# Reading side-chain replacements in a nanobody against phosphomannomutase

The target is phosphomannomutase from an Anaerolineae bacterium, possibly a single domain of it: MWVEINEYSINVNKINALSAYSKYGDYQHNRDKLCYYIYVLLDGGRLDIEFETEEQCKTEIGRIKAEVSKALG

The starting binder is a 123-residue nanobody (VHH): QVQLQESGGGLVQPGGSLRLSCAASGDIIAIQIAGWYRQAPGHQRELVAVKLGPFTTDYTESVKGRFTISRDNARKMVYLQMNSLKPEDTAVYYCNAELLIESGGRFSNENYWGQGTQVTVSS

Predicted starting complex, target first:
């Protein structure tokens, strides 16, 4: 069972947690810019998946949670 | 074995262009953060460009508008397109990446450096 998130294909059975979050950037060009991410926690590792807008991120986290819930039953 | 290997360096005249490539090999799930650094003789290694995702990139001021970082996660490649090269760009260029790796059913996020590729800009 696989869910597609942007350029990533993730095995739903390996997902320990999902969360949308925002933070200011870590670099000079984006320290004043709020950036939007989905955090995917895996066993031992993680992905932070960037989105262009807050709206895209909110829509996508809802879609992913639904896909994961459906796949896991 | 996970490795990063740069290629594409060389000698070029001022105003010329080069494209550096960085190949990530091994059991790699994804390139999370990718960057290019450079070091000239007698200087500290400095950040040139970093890519955090499809929408977030940053460049040191001296290369803005001339250099472009990109990546291809399907092929596990990172690139640096260098245009309008100047003698001041002469350095060894290093690829750096945070990689998501899977081994034995477990994942890890690990940072790797390449061995470097020489770029020389002179008449």
């Amino acid at each position: 069972m696989w869910v597609e998130i942007n350029e990533y294909s993730i095995n739903v059975n390996k997902i320990n947690a999902l969360s949308a979050y925002s933070k200011y950037g870590d670099y000079q060009h984006n320290r004043d810019k709020l950036c939007y991410y989905i955090y995917v926690l895996l066993d031992g590792g993680r992905l932070d998946i960037e989105f262009e807008t807050e709206e895209q991120c909110k829509t996508e986290i809802g879609r992913i949670k639904a896909e994961v819930s459906k796949a896991l039953g | 074995q996970v490795q990063l290997q740069e290629s594409g360096g060389g000698l070029v005249q001022p105003g010329g262009s080069l494209r550096l490539s960085c190949a990530a090999s091994g059991d790699i799930i994804a390139i999370q953060i990718a960057g290019w650094y450079r070091q000239a003789p007698g200087h500290q290694r400095e950040l040139v460009a970093v890519k955090l995702g499809p929408f977030t990139t940053d460049y040191t001021e001296s290369v803005k508008g001339r250099f472009t970082i990109s990546r291809d996660n399907a092929r596990k490649m990172v690139y640096l397109q260098m245009n309008s090269l100047k003698p001041e760009d002469t350095a060894v260029y290093y690829c750096n990446a945070e990689l998501l790796i899977e081994s034995g059913g477990r994942f890890s996020n690990e940072n790797y450096w390449g061995q470097g590729t020489q770029v020389t800009v002179s008449s």

Residues are numbered sequentially along each chain, not by an antibody scheme. All structures and outcomes here come from computer prediction, and none is measured.

The site spans strands and loops of the target, plus the helical Lys14. The binder's CDR1 meets target Tyr8 and Leu47, while CDR2 lies against Tyr27, His29 and the stretch from Glu50 to Glu52. CDR3 covers target Lys14, Leu42, Asp43 and Gly45 to Leu47, and binder framework residues Arg71 and Asn73 reach target Glu7.

Each trial alters the binder and is compared with the current lead, the best design up to that point, beginning with the starting nanobody.

## 1. p.Pro54Ile

Binder Pro54, in CDR2, only grazes target Glu50. With isoleucine here, the prediction is essentially unchanged. Ile54 rests against target Asn6 and Glu7, and its backbone hydrogen-bonds to Glu50. Binder Arg106 loses its packing against target Asp43, which may offset those gains.

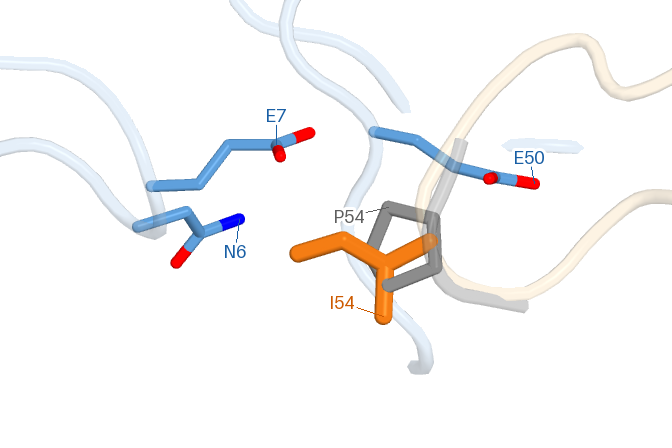
The p.Pro54Ile replacement near target Asn6, Glu7 and Glu50, with the old side chain gray, the new one orange and target residues blue. Here and below, any dashes link polar atoms that lie close in one sampled model; the description keeps to bonds found in a majority of the models.

## 2. p.Thr56Ser/p.Asp58Ser

In CDR2, Thr56 hydrogen-bonds to target Glu50 through backbone and side chain. Asp58 contacts target Tyr27 and His29, hydrogen-bonding to the latter. The double replacement comes out about level. Ser56 preserves the Glu50 bonds, probably because it retains a hydroxyl. Ser58 keeps only Tyr27, and binder Thr57 loses its backbone bond to His29, suggesting that these His29 contacts are dispensable.

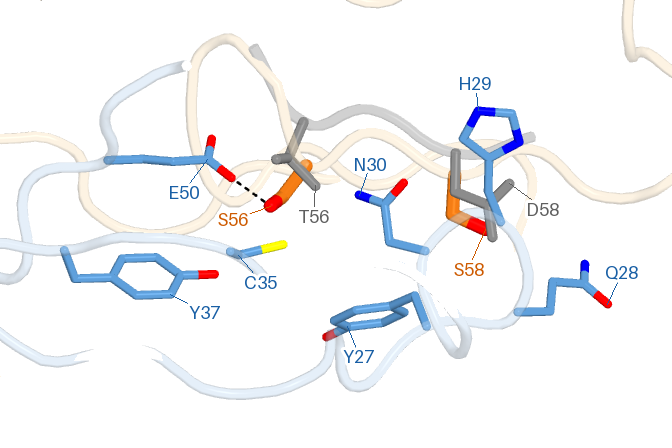
The p.Thr56Ser/p.Asp58Ser pair with target Tyr27, His29, Glu50 and their neighbors.

## 3. p.Pro54Glu

Glutamate now replaces the proline that skims target Glu50. By the model, binding is about as likely as before. Glu54 gains a backbone hydrogen bond to Glu50, plausibly because it has the amide hydrogen that proline lacks, but that bond brings no net benefit.

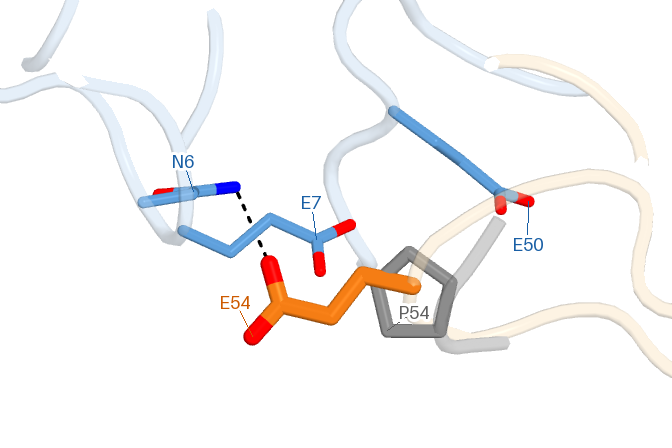
The p.Pro54Glu replacement beside target Asn6, Glu7 and Glu50.

## 4. p.Pro54Tyr

The same proline, at the edge of target Glu50, gives way to an aromatic ring. Predicted stability hardly moves. Tyr54 also bonds to Glu50 through its backbone, while the ring finds no steady partner, so its bulk appears to go unused.

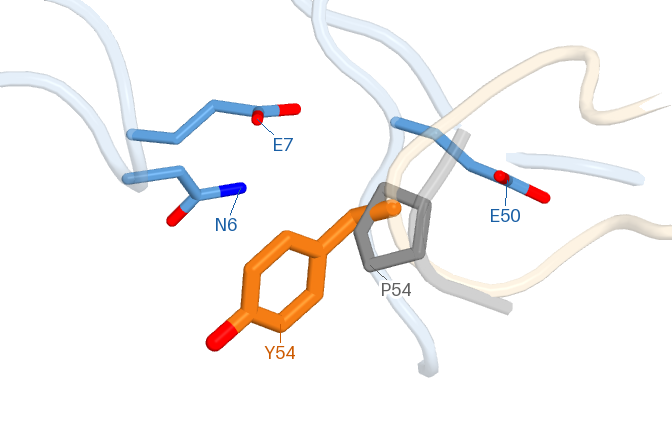
The p.Pro54Tyr replacement with target Asn6, Glu7 and Glu50.

## 5. p.Asn109Glu

Asn109, in CDR3, hydrogen-bonds to the backbone of target Arg46. Glutamate here is predicted to destabilize the complex severely, and the model cannot place the binder reliably. A plausible reason is that an amide can donate a hydrogen bond to a backbone carbonyl, whereas a longer, charged carboxylate cannot.

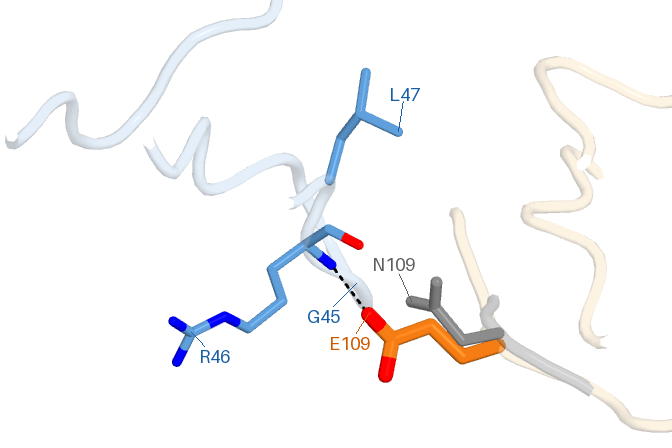
The p.Asn109Glu replacement next to target Gly45, Arg46 and Leu47.

## 6. p.Leu52Tyr

Leu52, in CDR2, leans on target Tyr27. The tyrosine variant neither gains nor loses in the prediction. Tyr52 keeps that contact, while binder Thr57 loses its bond to target His29 and binder Leu100 leaves target Gly45. A larger ring seems to offer no advantage here.

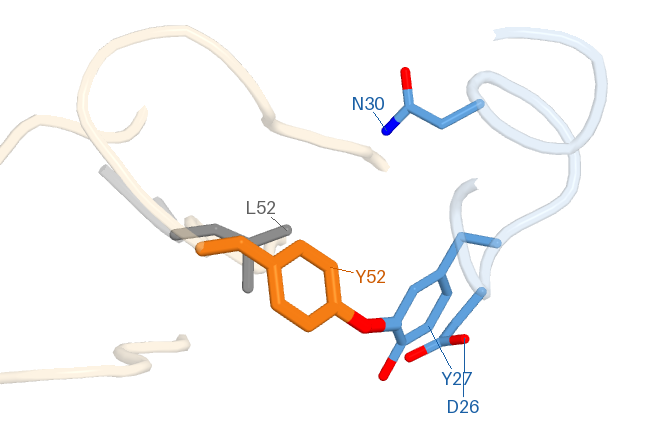
The p.Leu52Tyr replacement near target Asp26, Tyr27 and Asn30.

## 7. p.Gly53Tyr/p.Phe55Asp

In CDR2, Gly53 brushes target Glu50. Phe55 lies along target Glu50, Phe51 and Glu52, with a backbone hydrogen bond to Glu50. This pair is far less likely to bind, by the model, and yields no dependable binding geometry. Tyrosine may crowd the loop, and aspartate puts negative charge where a ring lay between glutamates. Either could be responsible.

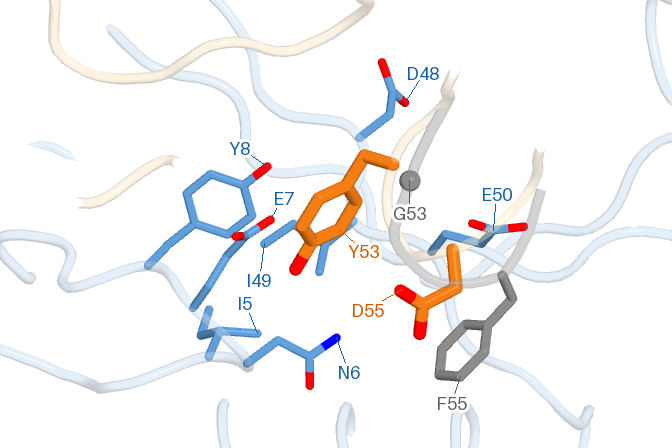
The p.Gly53Tyr/p.Phe55Asp variant laid onto the earlier design's pose, near target Asn6, Glu7, Tyr8 and Glu50.

## 8. p.Gly53Leu/p.Phe55Leu

Leucines replace both the glycine near target Glu50 and the phenylalanine spanning Glu50 to Glu52. The variant comes out behind in the prediction, again with an uncertain placement. No charge is added this time, so losing the ring, or glycine's small size and flexibility, may be costly in itself.

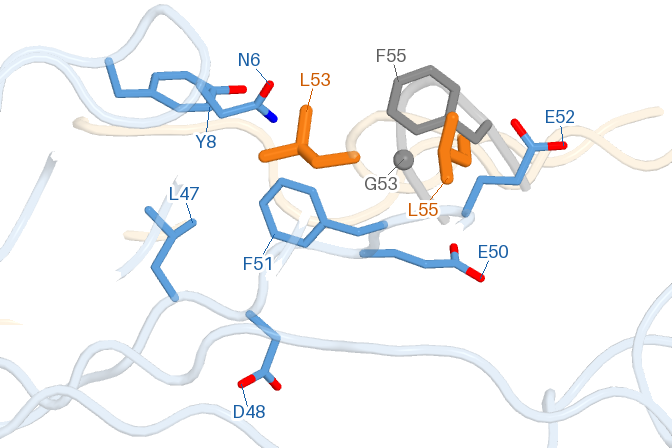
The p.Gly53Leu/p.Phe55Leu pair with target Glu50, Phe51, Glu52 and nearby residues.

## 9. p.Pro54Leu

Leucine takes the place of Pro54 and its marginal contact with target Glu50. This is predicted to stabilize the complex, and the variant becomes the current lead. Leu54 nestles against target Asn6 and Glu7 and bonds to Glu50 through its backbone. Binder Gln32 and Arg71 gain hydrogen bonds to target Tyr8, and binder Lys64 reaches target His29 as the Thr57 bond there lapses. Isoleucine made the same local contacts without benefit, so leucine's shape may help by seating the wider interface better.

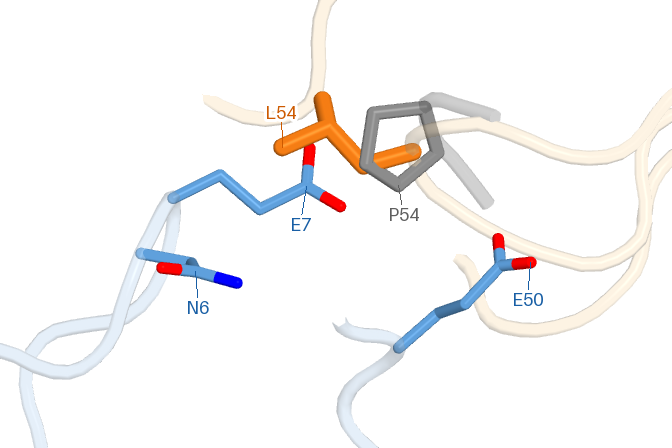
The p.Pro54Leu replacement among target Asn6, Glu7 and Glu50.

## 10. p.Leu52Ala

Leu52, which sits against target Tyr27, is trimmed to alanine. The variant comes out ahead in the prediction and is carried forward. Ala52 still touches Tyr27, and binder Thr56 now joins it, although binder Leu47 loses that contact. Hydrogen bonds from binder Gln32 to target Tyr8 and from binder Asp58 to the target His29 backbone also disappear. Since tyrosine gave nothing at this position, a small side chain may let CDR2 settle more closely around Tyr27.

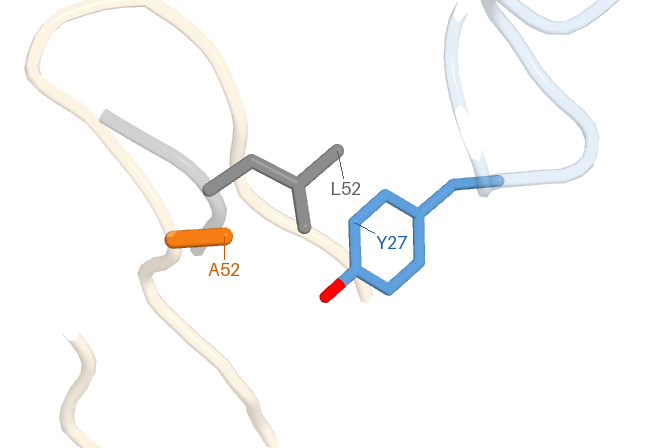
The p.Leu52Ala replacement facing target Tyr27.

## 11. p.Phe55Leu

Phe55, covering target Glu50 to Glu52, now becomes leucine on its own. The model makes binding less likely. Leu55 retains Glu50, including the backbone bond, and Glu52, but misses Phe51. Binder Leu54 also slips off target Asn6. The phenyl ring probably supplies reach and aromatic contact that leucine cannot match.

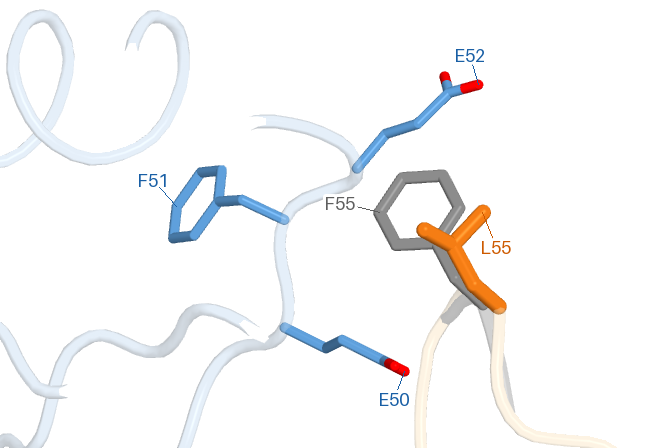
The p.Phe55Leu replacement along target Glu50, Phe51 and Glu52.

## 12. p.Ala52Met/p.Thr57Leu

In the current lead, CDR2 residue Ala52 touches target Tyr27, while Thr57 only skirts target His29. The pair falls far behind in the prediction. Met52 contacts target Tyr37 instead, and Leu57 makes a backbone bond to His29. Backbone bonds from binder Ile31 to target Tyr8 and binder Leu54 to target Glu50 vanish. The binder may have shifted, though neither replacement can be singled out.

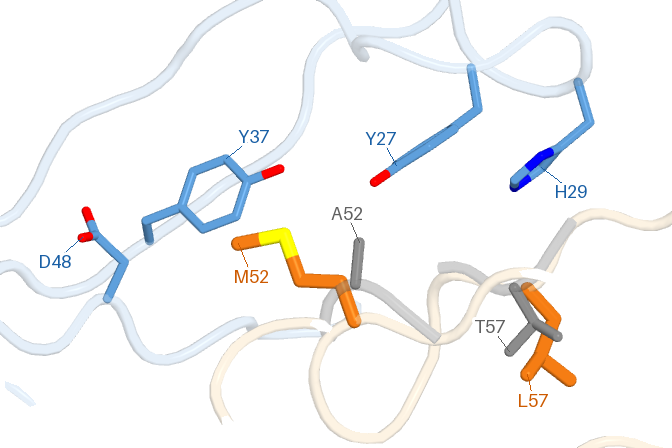
The p.Ala52Met/p.Thr57Leu pair near target Tyr27, His29, Tyr37 and Asp48.

## 13. p.Leu54Asn/p.Phe55Val

Leu54 contacts target Asn6, Phe55 spans target Glu50 to Glu52, and both form backbone bonds to Glu50. Replacing them is predicted to destabilize the complex greatly. Asn54 hydrogen-bonds to Asn6 and Val55 keeps the ring's neighbors, but neither bonds to Glu50. Binder Ile31 and Arg71 lose their bonds to target Tyr8. A new bond from binder Asp58 to the target Gln28 backbone seems poor compensation for these lost anchors.

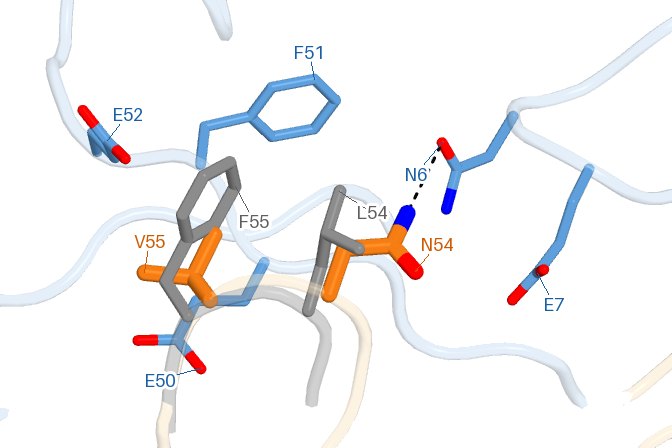
The p.Leu54Asn/p.Phe55Val pair with target Asn6, Glu7 and Glu50 to Glu52.

## 14. p.Val50Phe

Val50, in CDR2, is another partner of target Tyr27. Phenylalanine here leaves the design behind in the prediction. Phe50 still meets Tyr27, but binder Asp58 loses that contact while gaining a bond to target His29. Binder Ile31's bond to target Tyr8 breaks. The larger ring may crowd the residues around Tyr27.

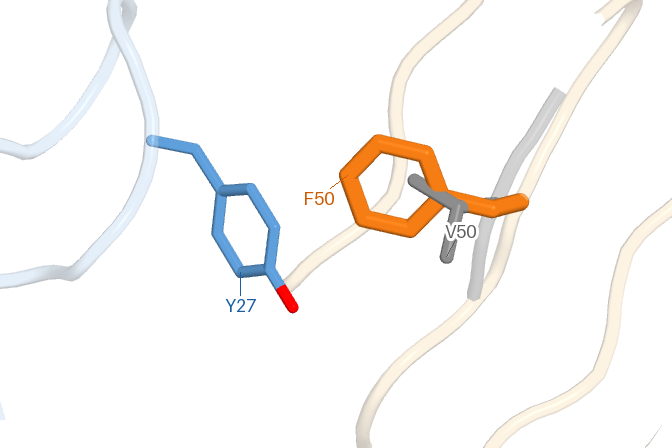
The p.Val50Phe replacement against target Tyr27.

## 15. p.Ala30Phe

Ala30, in CDR1, rests on target Tyr8. With phenylalanine, the predicted outcome is much the same. Phe30 additionally reaches target Leu47, and binder Asp58 bonds to target His29. However, binder Ile31 and Arg71 lose their Tyr8 bonds, and binder Asn73 no longer lies snugly against target Glu7. Gains and losses apparently cancel.

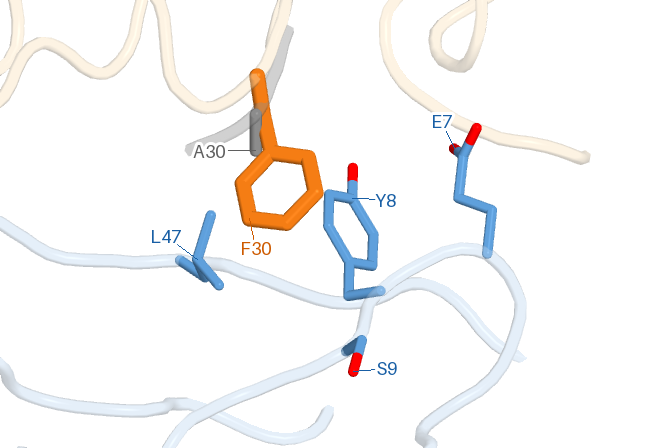
The p.Ala30Phe replacement near target Glu7, Tyr8, Ser9 and Leu47.

## 16. p.Ile33Arg/p.Glu98Asp

Neither Ile33 in CDR1 nor Glu98 in CDR3 has a steady target contact. The double variant is more likely to bind, by the model, and becomes the current lead. Arg33 just reaches target Tyr27, Asp98 still has no consistent partner, and binder Thr57 regains its backbone bond to target His29. These small changes do not really explain the gain, which belongs to the pair.

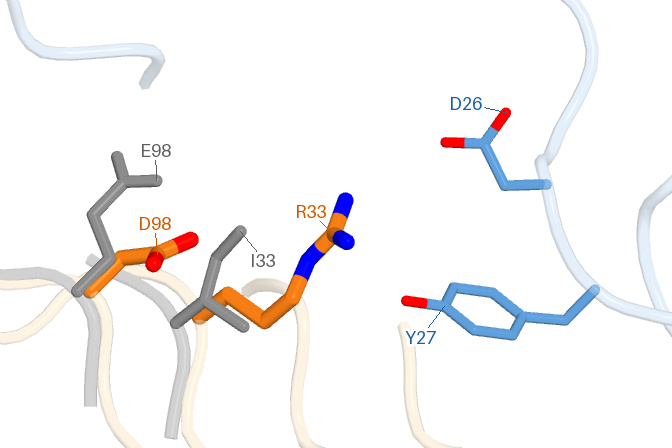
The p.Ile33Arg/p.Glu98Asp pair with target Asp26 and Tyr27.

## 17. p.Phe107Trp

Phe107, in CDR3, fits against target Lys14, Leu42 and Asp43, with a backbone-to-backbone hydrogen bond to Asp43. Tryptophan is predicted to destabilize the complex sharply. Trp107 keeps Lys14, Leu42 and that bond, and adds a backbone bond to target Gly45. It loses the packing against Asp43, and binder Arg71 loses its bond to target Tyr8. The bigger ring may fit this spot poorly.

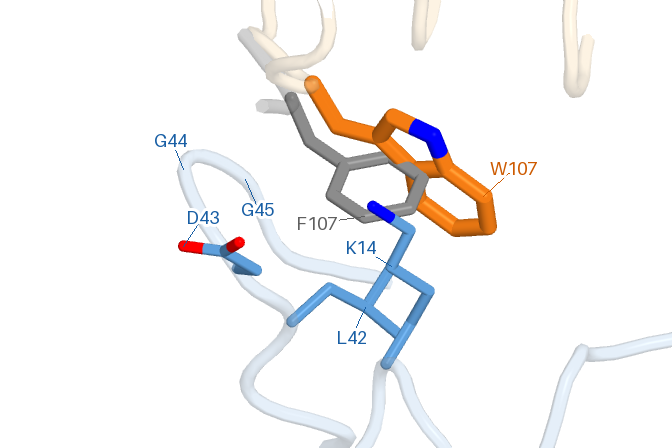
The p.Phe107Trp replacement beside target Lys14 and Leu42 to Gly45.

## 18. p.Leu54Glu/p.Phe107Tyr

Leu54 touches target Asn6 and bonds to Glu50, while Phe107 sits against target Lys14, Leu42 and Asp43. This combination comes out far behind in the prediction. Tyr107 keeps the phenylalanine's contacts. Glu54 keeps the backbone bond but leaves Asn6 and lies near target Glu7, a like charge. Binder Ile31 and Arg71 lose their bonds to target Tyr8, as does Thr57 to target His29. Repulsion may contribute, but glutamate was tolerated in place of proline, so the tyrosine cannot be excluded.

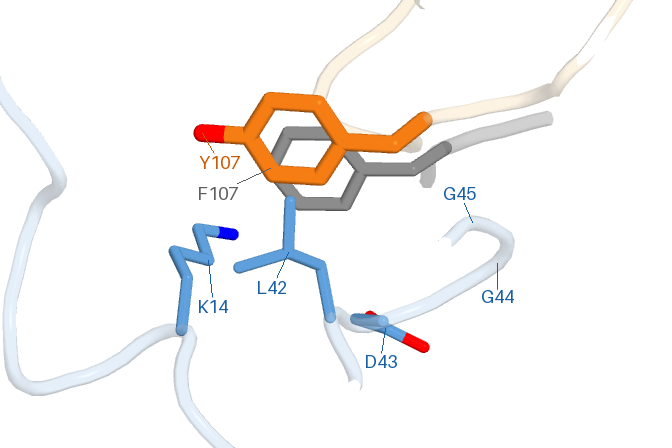
The p.Phe107Tyr replacement with target Lys14 and Leu42 to Gly45.

## 19. p.Thr56Gly

Thr56 contacts target Tyr27 and hydrogen-bonds to Glu50 through backbone and side chain. Glycine makes binding much less likely, by the model. Gly56 only brushes target His29 and Glu50. Binder Leu54 and Phe55 lose their Glu50 bonds, and binder Leu100 leaves target Leu47, although binder Asp58 gains bonds to the backbone of target Gln28 and His29. Because serine was tolerated, the hydroxyl probably anchors this loop, and glycine's flexibility may loosen it further.

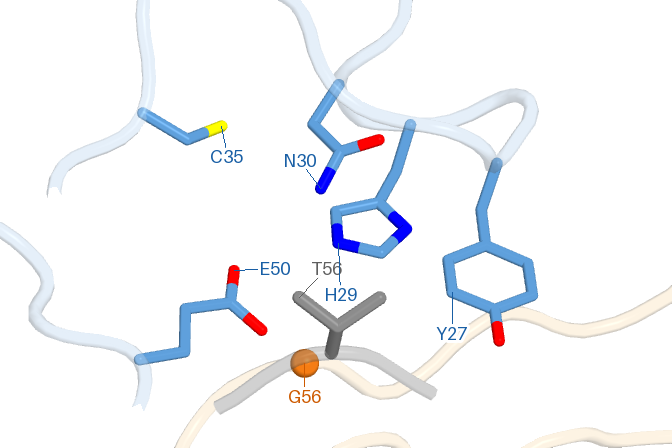
The p.Thr56Gly replacement near target Tyr27, His29 and Glu50.

## The final design

The best design comes from trial 16 and carries p.Ile33Arg/p.Leu52Ala/p.Pro54Leu/p.Glu98Asp. It finishes far ahead of the starting nanobody in the prediction, with a moderately confident modelled interface.

Final sequence: QVQLQESGGGLVQPGGSLRLSCAASGDIIAIQRAGWYRQAPGHQRELVAVKAGLFTTDYTESVKGRFTISRDNARKMVYLQMNSLKPEDTAVYYCNADLLIESGGRFSNENYWGQGTQVTVSS

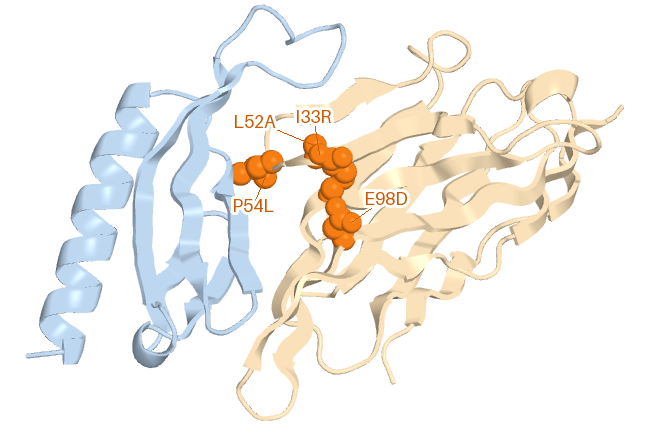
The final complex, with the target pale blue, the binder pale orange and the side chains that differ from the start as orange spheres.

## What this target wants from a binder

The predictions favor a CDR2 hydrogen-bonded to target Glu50 through binder positions 54 to 56. They prefer leucine at 54 against target Asn6, phenylalanine at 55 across target Glu50 to Glu52, and a hydroxyl side chain at 56. Around target Tyr27, compact binder residues fare best: valine at 50 and alanine at 52.

In CDR3, the predictions favor phenylalanine at 107 against target Lys14, Leu42 and Asp43, and asparagine at 109 for the target Arg46 backbone. Binder Arg33 and Asp98 are supported only as a pair. The salt bridges from binder Arg71 to target Glu7 and binder Arg106 to target Asp43 persist, but neither arginine is ever replaced.

The model disfavors leucine at binder position 55, glycine at 56, phenylalanine at 50, tryptophan at 107 and glutamate at 109. Enlarging Gly53 is suspect, though never tested alone. Extra contacts bring no predicted benefit in several trials, so each is best weighed against what it displaces, especially the hydrogen bonds to target Glu50 and Tyr8.